The target is an HU family DNA-binding protein from a Phycisphaerae bacterium.

Target sequence: MIRTKNDIIKQLTERHDLDSARARRVVTEVLNGIVEATLEHGRIEIRRFGTFKVCRRASRVARNPRTNEPLRLPPRYVLTFEPSERVSNKVSQRFPSPEPMTAIQEYSYASSE

Starting minibinder sequence: SNSLASWPKKYLTLLNALAALYALVWALSPSEEERKEAEEFGEDLVESLAKTVGIKDKEEVRRAMRERYEEFYRELTGQ

This is the structural model for those sequences.
Amino acid sequence: MIRTKNDIIKQLTERHDLDSARARRVVTEVLNGIVEATLEHGRIEIRRFGTFKVCRRASRVARNPRTNEPLRLPPRYVLTFEPSERVSNKVSQRFPSPEPMTAIQEYSYASSE
Amino acid sequence: SNSLASWPKKYLTLLNALAALYALVWALSPSEEERKEAEEFGEDLVESLAKTVGIKDKEEVRRAMRERYEEFYRELTGQ
Repeated sequence: MIRTKNDIIKQLTERHDLDSARARRVVTEVLNGIVEATLEHGRIEIRRFGTFKVCRRASRVARNPRTNEPLRLPPRYVLTFEPSERVSNKVSQRFPSPEPMTAIQEYSYASSE
Repeated sequence: SNSLASWPKKYLTLLNALAALYALVWALSPSEEERKEAEEFGEDLVESLAKTVGIKDKEEVRRAMRERYEEFYRELTGQ
């Protein structure tokens, strides 16, 4: 199960003697504000944490199986997050080596289907 | 309050978000060591905000940040 904003609020209220409703409002302001600011400015760097960016994903090309003609799927904008080097190092320390991924299907650059 | 009225609206969203974030970090940083790290983070936020809005005078950015941070910190702590 994904741990979310409520998990953060619990930590704030338990560790720091903060009211749950107040903590919820401030946490919500942070999260919503970062999203809206990223939409307004395209890129927001928060040092020591990471960078939020609106990125254009290129159109995906697939082939029409009957004609073998390329089919262009439309591009889209997505919100991305790139962790800072400090955060990335923390991940590497907690998870020092991933297991090889089971090769079921390639989704990363799929031009089929 | 009124000092922020001179800021373009498009920058107020970022200012408020970063000030609220700083208030959270400060509330989570009760020890002297944690407060030192929080102060460094606060300067990082000022730098990030100044770069985004294109304001060279970092003291102006700090002042705006402090005004909003104090409001959020009072809301967060209830007193």

All structures and effects on binding described here are computed predictions, not measurements.

The first candidate makes two mutations in the binder, Asp44→Ser in helix 2 and Glu75→Asp in helix 3. Asp44 lies against target Arg47 and Arg48, forming a salt bridge with the former, while Glu75 pairs with target Arg25 and touches Val26. The result is expected to be a weaker binder, so the starting design remains the running best. Ser44 still touches target Arg47 but has no charge to offer it. Asp75 pairs with target Arg22 and Arg25 but no longer reaches Val26. Either loss could be responsible.

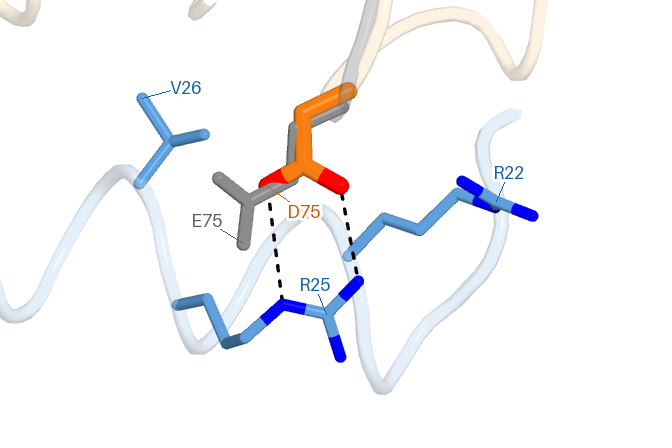
Glu75→Asp, with the old side chain in gray, the new one in orange, and target Arg22, Arg25 and Val26 in blue. In every panel, a dashed line is a polar contact in that particular model; the text follows the consensus of the predictions, so the two can differ.

Tyr11→Phe removes the hydroxyl from a helix 1 residue that rests against target His41. Predicted binding is about the same, and the mutation is not kept. Phenylalanine makes the same contact, which suggests that the hydroxyl adds little.

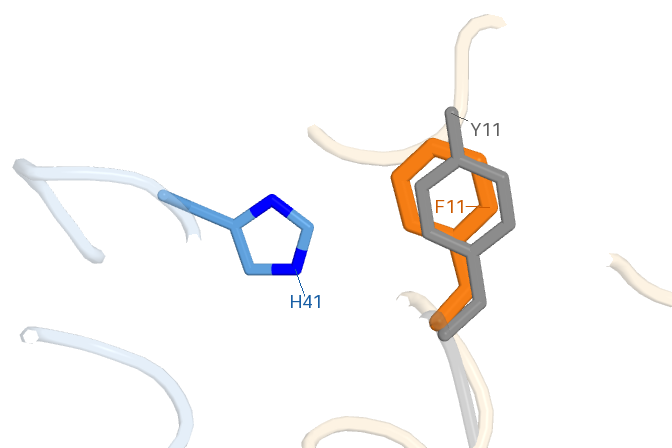
Tyr11→Phe beside target His41.

Thr13→Ile changes a helix 1 residue that sits against Gly33, Glu36 and Ala37 on a target helix. This candidate is expected to be a stronger binder and becomes the running best. Ile13 touches target Glu36 and Ala37, and nearby binder Lys10 now settles against target Glu40 and His41. Isoleucine is branched like threonine but larger and nonpolar, so it probably suits the alanine and the carbon stem of the glutamate better.

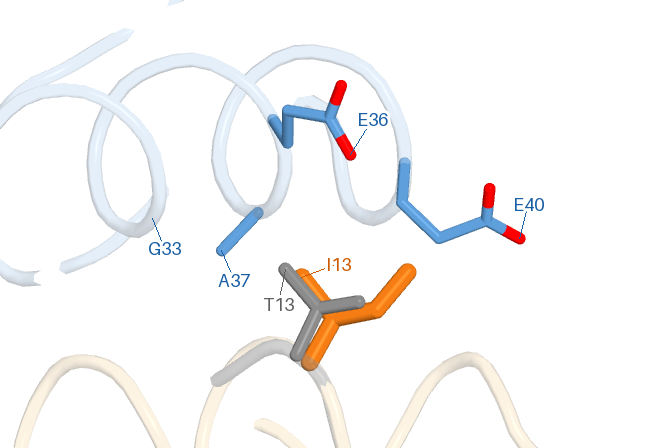
Thr13→Ile with target Gly33, Glu36, Ala37 and Glu40.

With Ile13 carried forward, Lys10→Ala trims the lysine that lies along target Glu40 and His41 and makes a backbone hydrogen bond with the histidine. A weaker binder is expected. Ala10 touches only target Glu40, and farther away the binder's own Glu40 and Phe41 lose their partners, target Arg48 and Ile46. The long lysine side chain seems to help seat this end of helix 1.

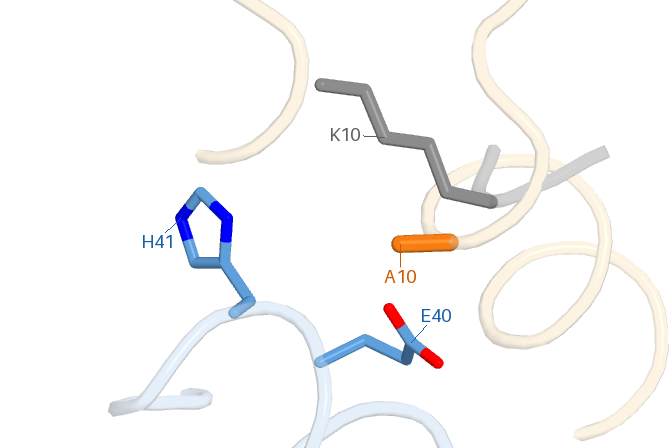
Lys10→Ala next to target Glu40 and His41.

Ser48→Ile alters a helix 2 residue that, in the running best, hydrogen-bonds to the backbone of target Glu45 and Arg47. The candidate is expected to be a far weaker binder. It cannot be placed reliably on the target, so there are no new contacts to read. A likely explanation is that isoleucine has no hydroxyl to bond with and is too bulky for so close an approach to the target's backbone.

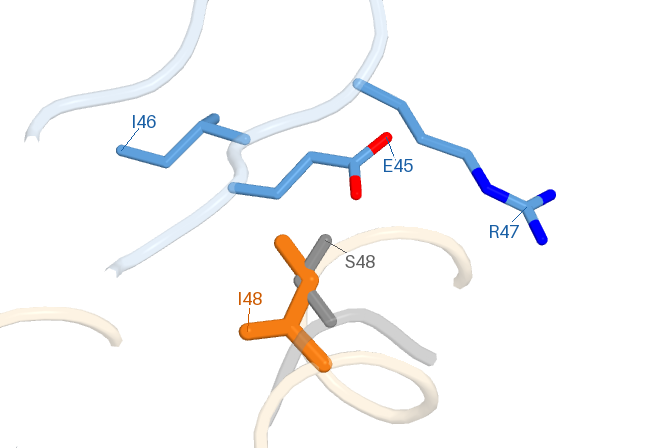
Ser48→Ile with target Glu45, Ile46 and Arg47.

Late in helix 1, Leu28→Pro replaces a leucine in contact with target Leu12 and His16. This is expected to give a weaker binder and is set aside. Pro28 retains only the histidine contact. Among other shifts, binder Ala27 meets target Leu18 and binder Ala20 leaves target Glu29. Proline lacks the amide hydrogen used in helical hydrogen bonds, so it may distort the end of the helix.

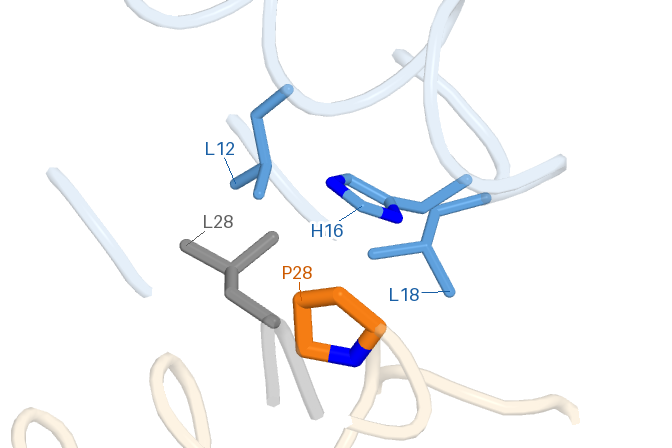
Leu28→Pro among target Leu12, His16 and Leu18.

Thr52→Ser takes a methyl group from a helix 2 residue that leans on target His41. The expectation is a weaker binder, and threonine stays. Ser52 makes no consistent contact with the target, suggesting that the methyl group is what reaches the histidine.

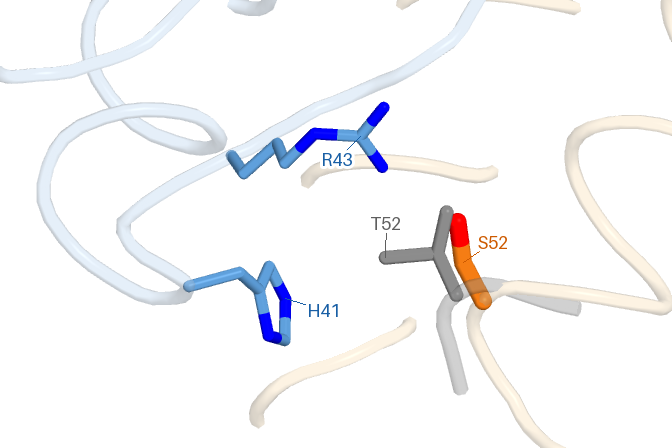
Thr52→Ser near target His41 and Arg43.

Ser48→Arg returns to the serine that bonds to the backbone of target Glu45 and Arg47. This candidate is expected to be a much weaker binder than the running best, and no trustworthy arrangement of the complex emerges. Arginine is polar where isoleucine is not, so their shared problem is plausibly size together with the missing hydroxyl. A positive charge near target Arg47 may add to it.

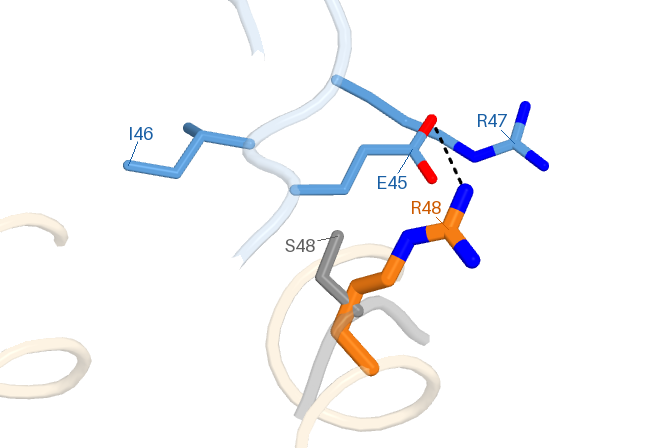
Ser48→Arg with target Glu45, Ile46 and Arg47.

The next candidate combines Phe41→Met in helix 2 with Gly78→Glu in the binder's tail. Phe41 rests on target Ile46, while Gly78 only grazes target Arg22. Together they are expected to make a weaker binder. Met41 finds no stable partner, although Glu78 and its neighbor Gln79 gain backbone hydrogen bonds with target Arg22. Bonds from a flexible tail may not repay the lost aromatic packing, but the two effects cannot be separated.

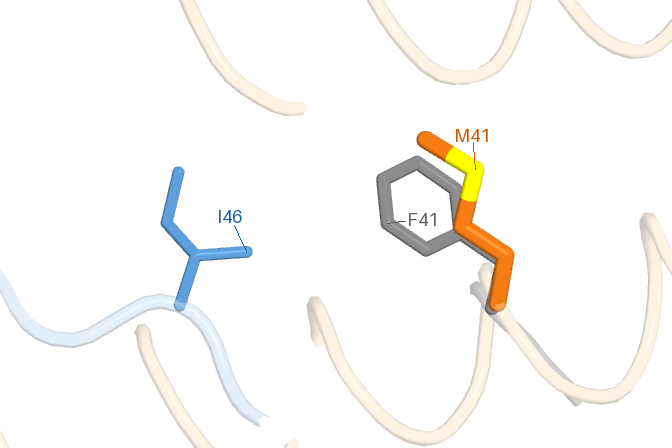
Phe41→Met beside target Ile46.

Asp44→Leu comes paired with Leu76→Ala. In the running best, Asp44 forms salt bridges with target Arg47 and Arg48, and Leu76 in helix 3 covers target Ala23 and Val26. A far weaker binder is expected, and its position on the target is uncertain. The pair removes charge pairing in one area and nonpolar bulk in another, and either or both could account for the drop.

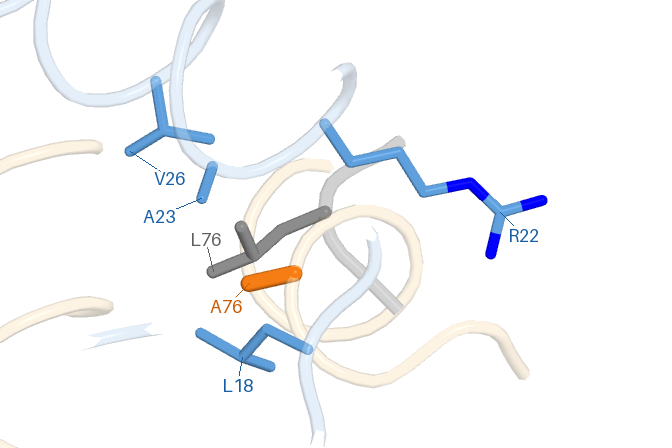
Leu76→Ala with target Leu18, Arg22, Ala23 and Val26.

Tyr11→Arg and Glu47→Tyr change the binder residue resting on target His41 and a helix 2 glutamate that pairs with target Arg47. The candidate is expected to bind about as well as the running best, which stays in place. Arg11 hardly reaches the histidine, and Tyr47 lies against target Arg47 without a salt bridge. Both positions appear tolerant, although opposing effects could be canceling.

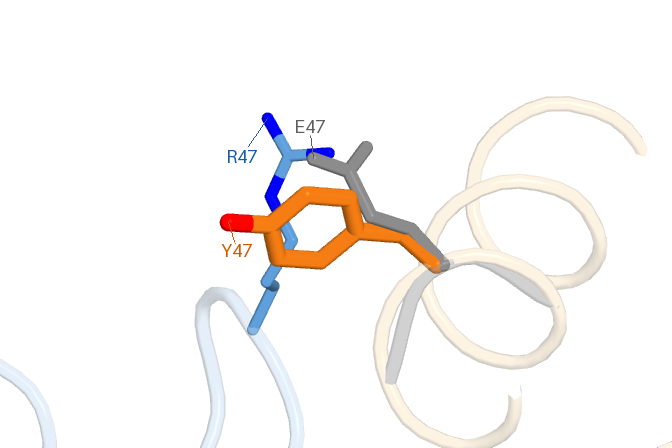
Glu47→Tyr next to target Arg47.

Asn16→Ala shortens a helix 1 residue that has only a glancing contact with target Glu29. It is expected to yield a far weaker binder. Ala16 brushes the same glutamate, while binder Ala20 loses its contact there and binder Ile13 shifts from target Ala37 to Gly33. These modest changes do not explain so large an effect, though they may hint that the asparagine helps position the helix.

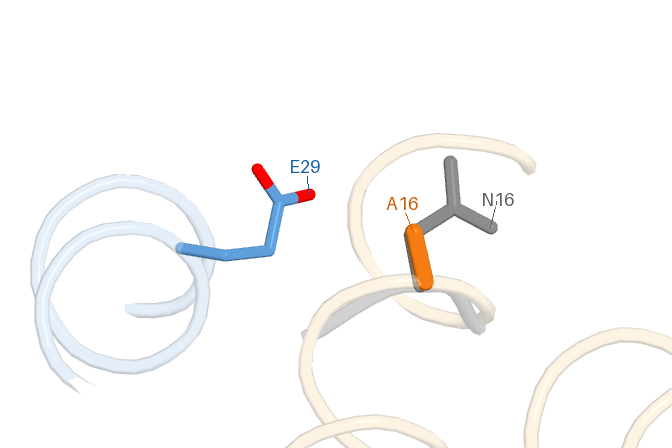
Asn16→Ala near target Glu29.

In helix 3, Phe72→Leu and Leu76→Asp are made together. Phe72 lies on target Glu29, and Leu76 on target Ala23 and Val26. This candidate is expected to be a much weaker binder, with no dependable placement on the target. A charged aspartate probably suits that nonpolar patch poorly, and losing the aromatic ring may also matter. Both candidates that replace Leu76 fare badly, but neither changes it alone.

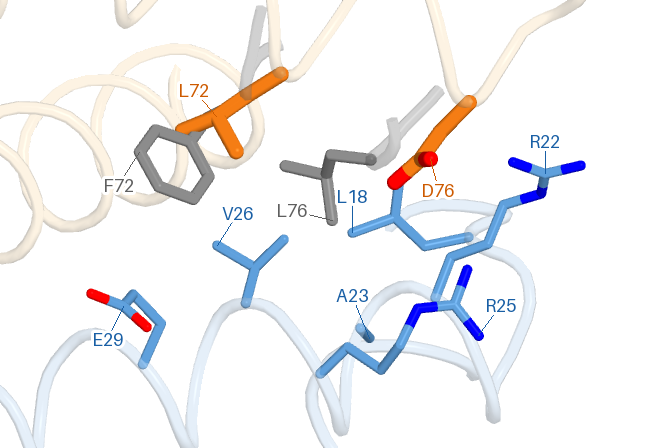
Leu76→Asp and Phe72→Leu, with the variant laid onto the earlier design's pose, beside target Leu18, Arg22, Ala23, Arg25, Val26 and Glu29.

Glu47→Asp shortens the binder glutamate that both lies against target Arg47 and forms a salt bridge with it. Expected binding is essentially unchanged, and glutamate is retained. Asp47 keeps the salt bridge but not the packing, and binder Ser48 loses its bond to the backbone of target Arg47. Position 47 again seems undemanding about side-chain shape.

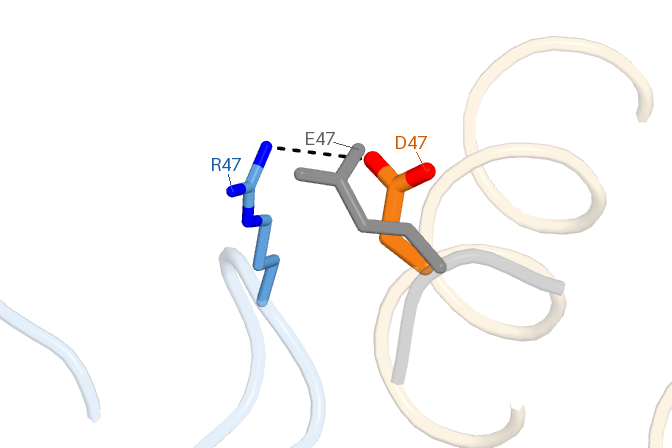
Glu47→Asp beside target Arg47.

Lys10→Val and Leu28→Pro act on opposite ends of helix 1, where Lys10 engages target Glu40 and His41, and Leu28 meets target Leu12 and His16. The combination is expected to be a far weaker binder. Val10 touches target Ala37 and Glu40 but not His41, and Pro28 again keeps only target His16. Since proline alone costs less, valine probably adds to the damage, in line with the lost His41 contact seen with alanine at position 10.

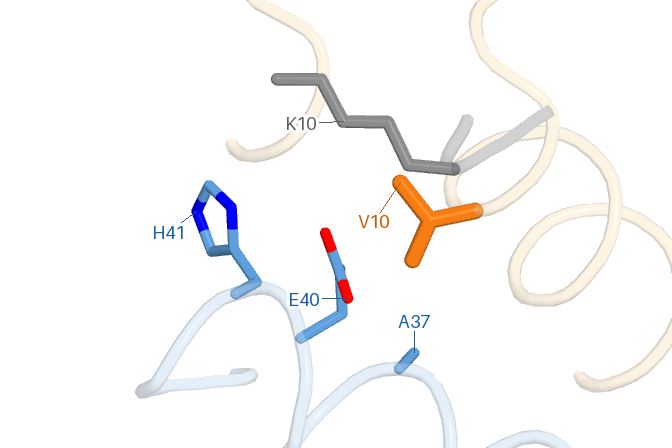
Lys10→Val with target Ala37, Glu40 and His41.

Leu28→Ala puts a small side chain in place of the leucine that touches target Leu12 and His16. A stronger binder is expected, and this candidate, carrying Ile13 and Ala28, is the new running best. Like proline, alanine contacts only the histidine, so losing target Leu12 is unlikely to explain the proline result. Alanine favors a helix and may let this end fit more comfortably, but the contacts alone do not account for the gain.

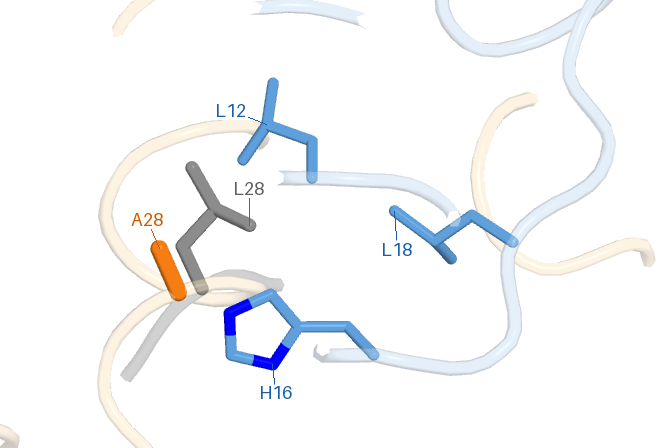
Leu28→Ala among target Leu12, His16 and Leu18.

Glu40→Arg reverses the charge of the binder's helix 2 glutamate that pairs with target Arg48. The candidate is expected to be neither a stronger nor a weaker binder, and it is not adopted. Arg40 now sits near the like charge of target Arg48, while binder Glu37 gains a salt bridge with target Arg86. The new pair may compensate, or the original one may contribute little.

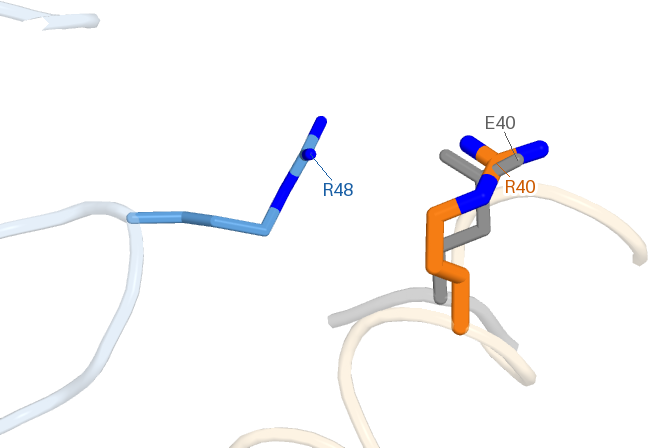
Glu40→Arg next to target Arg48.

Tyr11→Asp and Ala27→Thr both fall in helix 1. Tyr11 rests on target His41, and Ala27 makes a backbone hydrogen bond with target His16. This candidate is expected to be a stronger binder, and both mutations enter the running best. Asp11 hydrogen-bonds to target His41 and Thr27 reaches target Leu18, while binder Glu40 loses its salt bridge with target Arg48. A carboxylate is a natural partner for histidine, and threonine's methyl group suits a leucine, so either mutation or both could supply the gain.

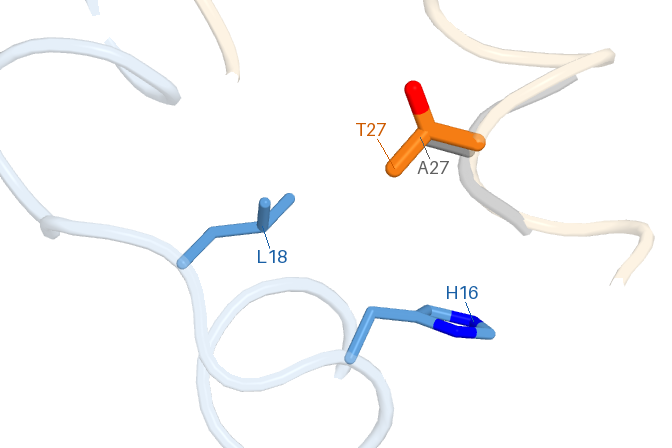
Ala27→Thr with target His16 and Leu18.

That candidate is the best design overall. It carries Tyr11→Asp, Thr13→Ile, Ala27→Thr and Leu28→Ala, has a confidently predicted interface, and is expected to be a far stronger binder than the starting design.

Final sequence: SNSLASWPKKDLILLNALAALYALVWTASPSEEERKEAEEFGEDLVESLAKTVGIKDKEEVRRAMRERYEEFYRELTGQ

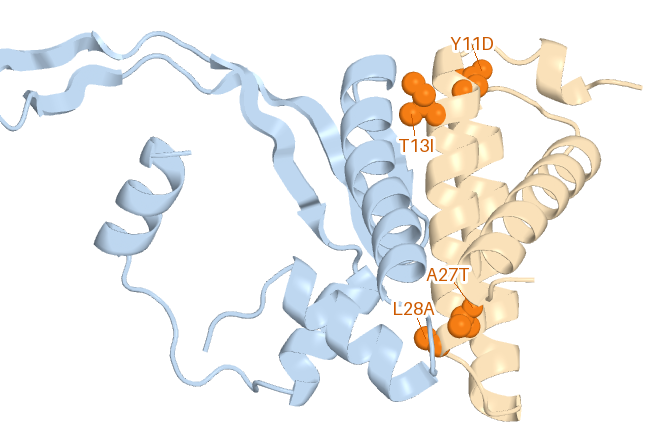
The whole final complex, with the target in pale blue, the binder in pale orange, and side chains that differ from the start as orange spheres.

Against this target, the predictions favor a largely nonpolar face on helix 1. Binder Ile13, Leu14, Ala17, Leu18, Ala20, Leu21 and Leu24 cover the target helix from Val26 to Ala37 and the strand residues Ile44 and Ile46. Of these binder positions only 13 is varied, and there isoleucine is preferred to threonine. Around target His41, the favored binder residues are a long lysine at 10 and threonine rather than serine at 52. Near target His16, a small, helix-friendly alanine suits binder position 28. Binder Asp11 and Thr27 are supported as a pair.

On helix 2, the predictions favor a small hydrogen-bonding serine at 48 against the target's backbone, and probably an acidic residue at 44 facing target Arg47 and Arg48. On helix 3, they point to large nonpolar residues at 72 and 76. The evidence for positions 44, 72 and 76 comes only from double mutations, while the salt bridges from binder positions 40 and 47 appear dispensable. The binder changes that the predictions advise against are bulk at 48, proline at 28, short side chains at 10, and alanine in place of Asn16, however slight that residue's contact looks.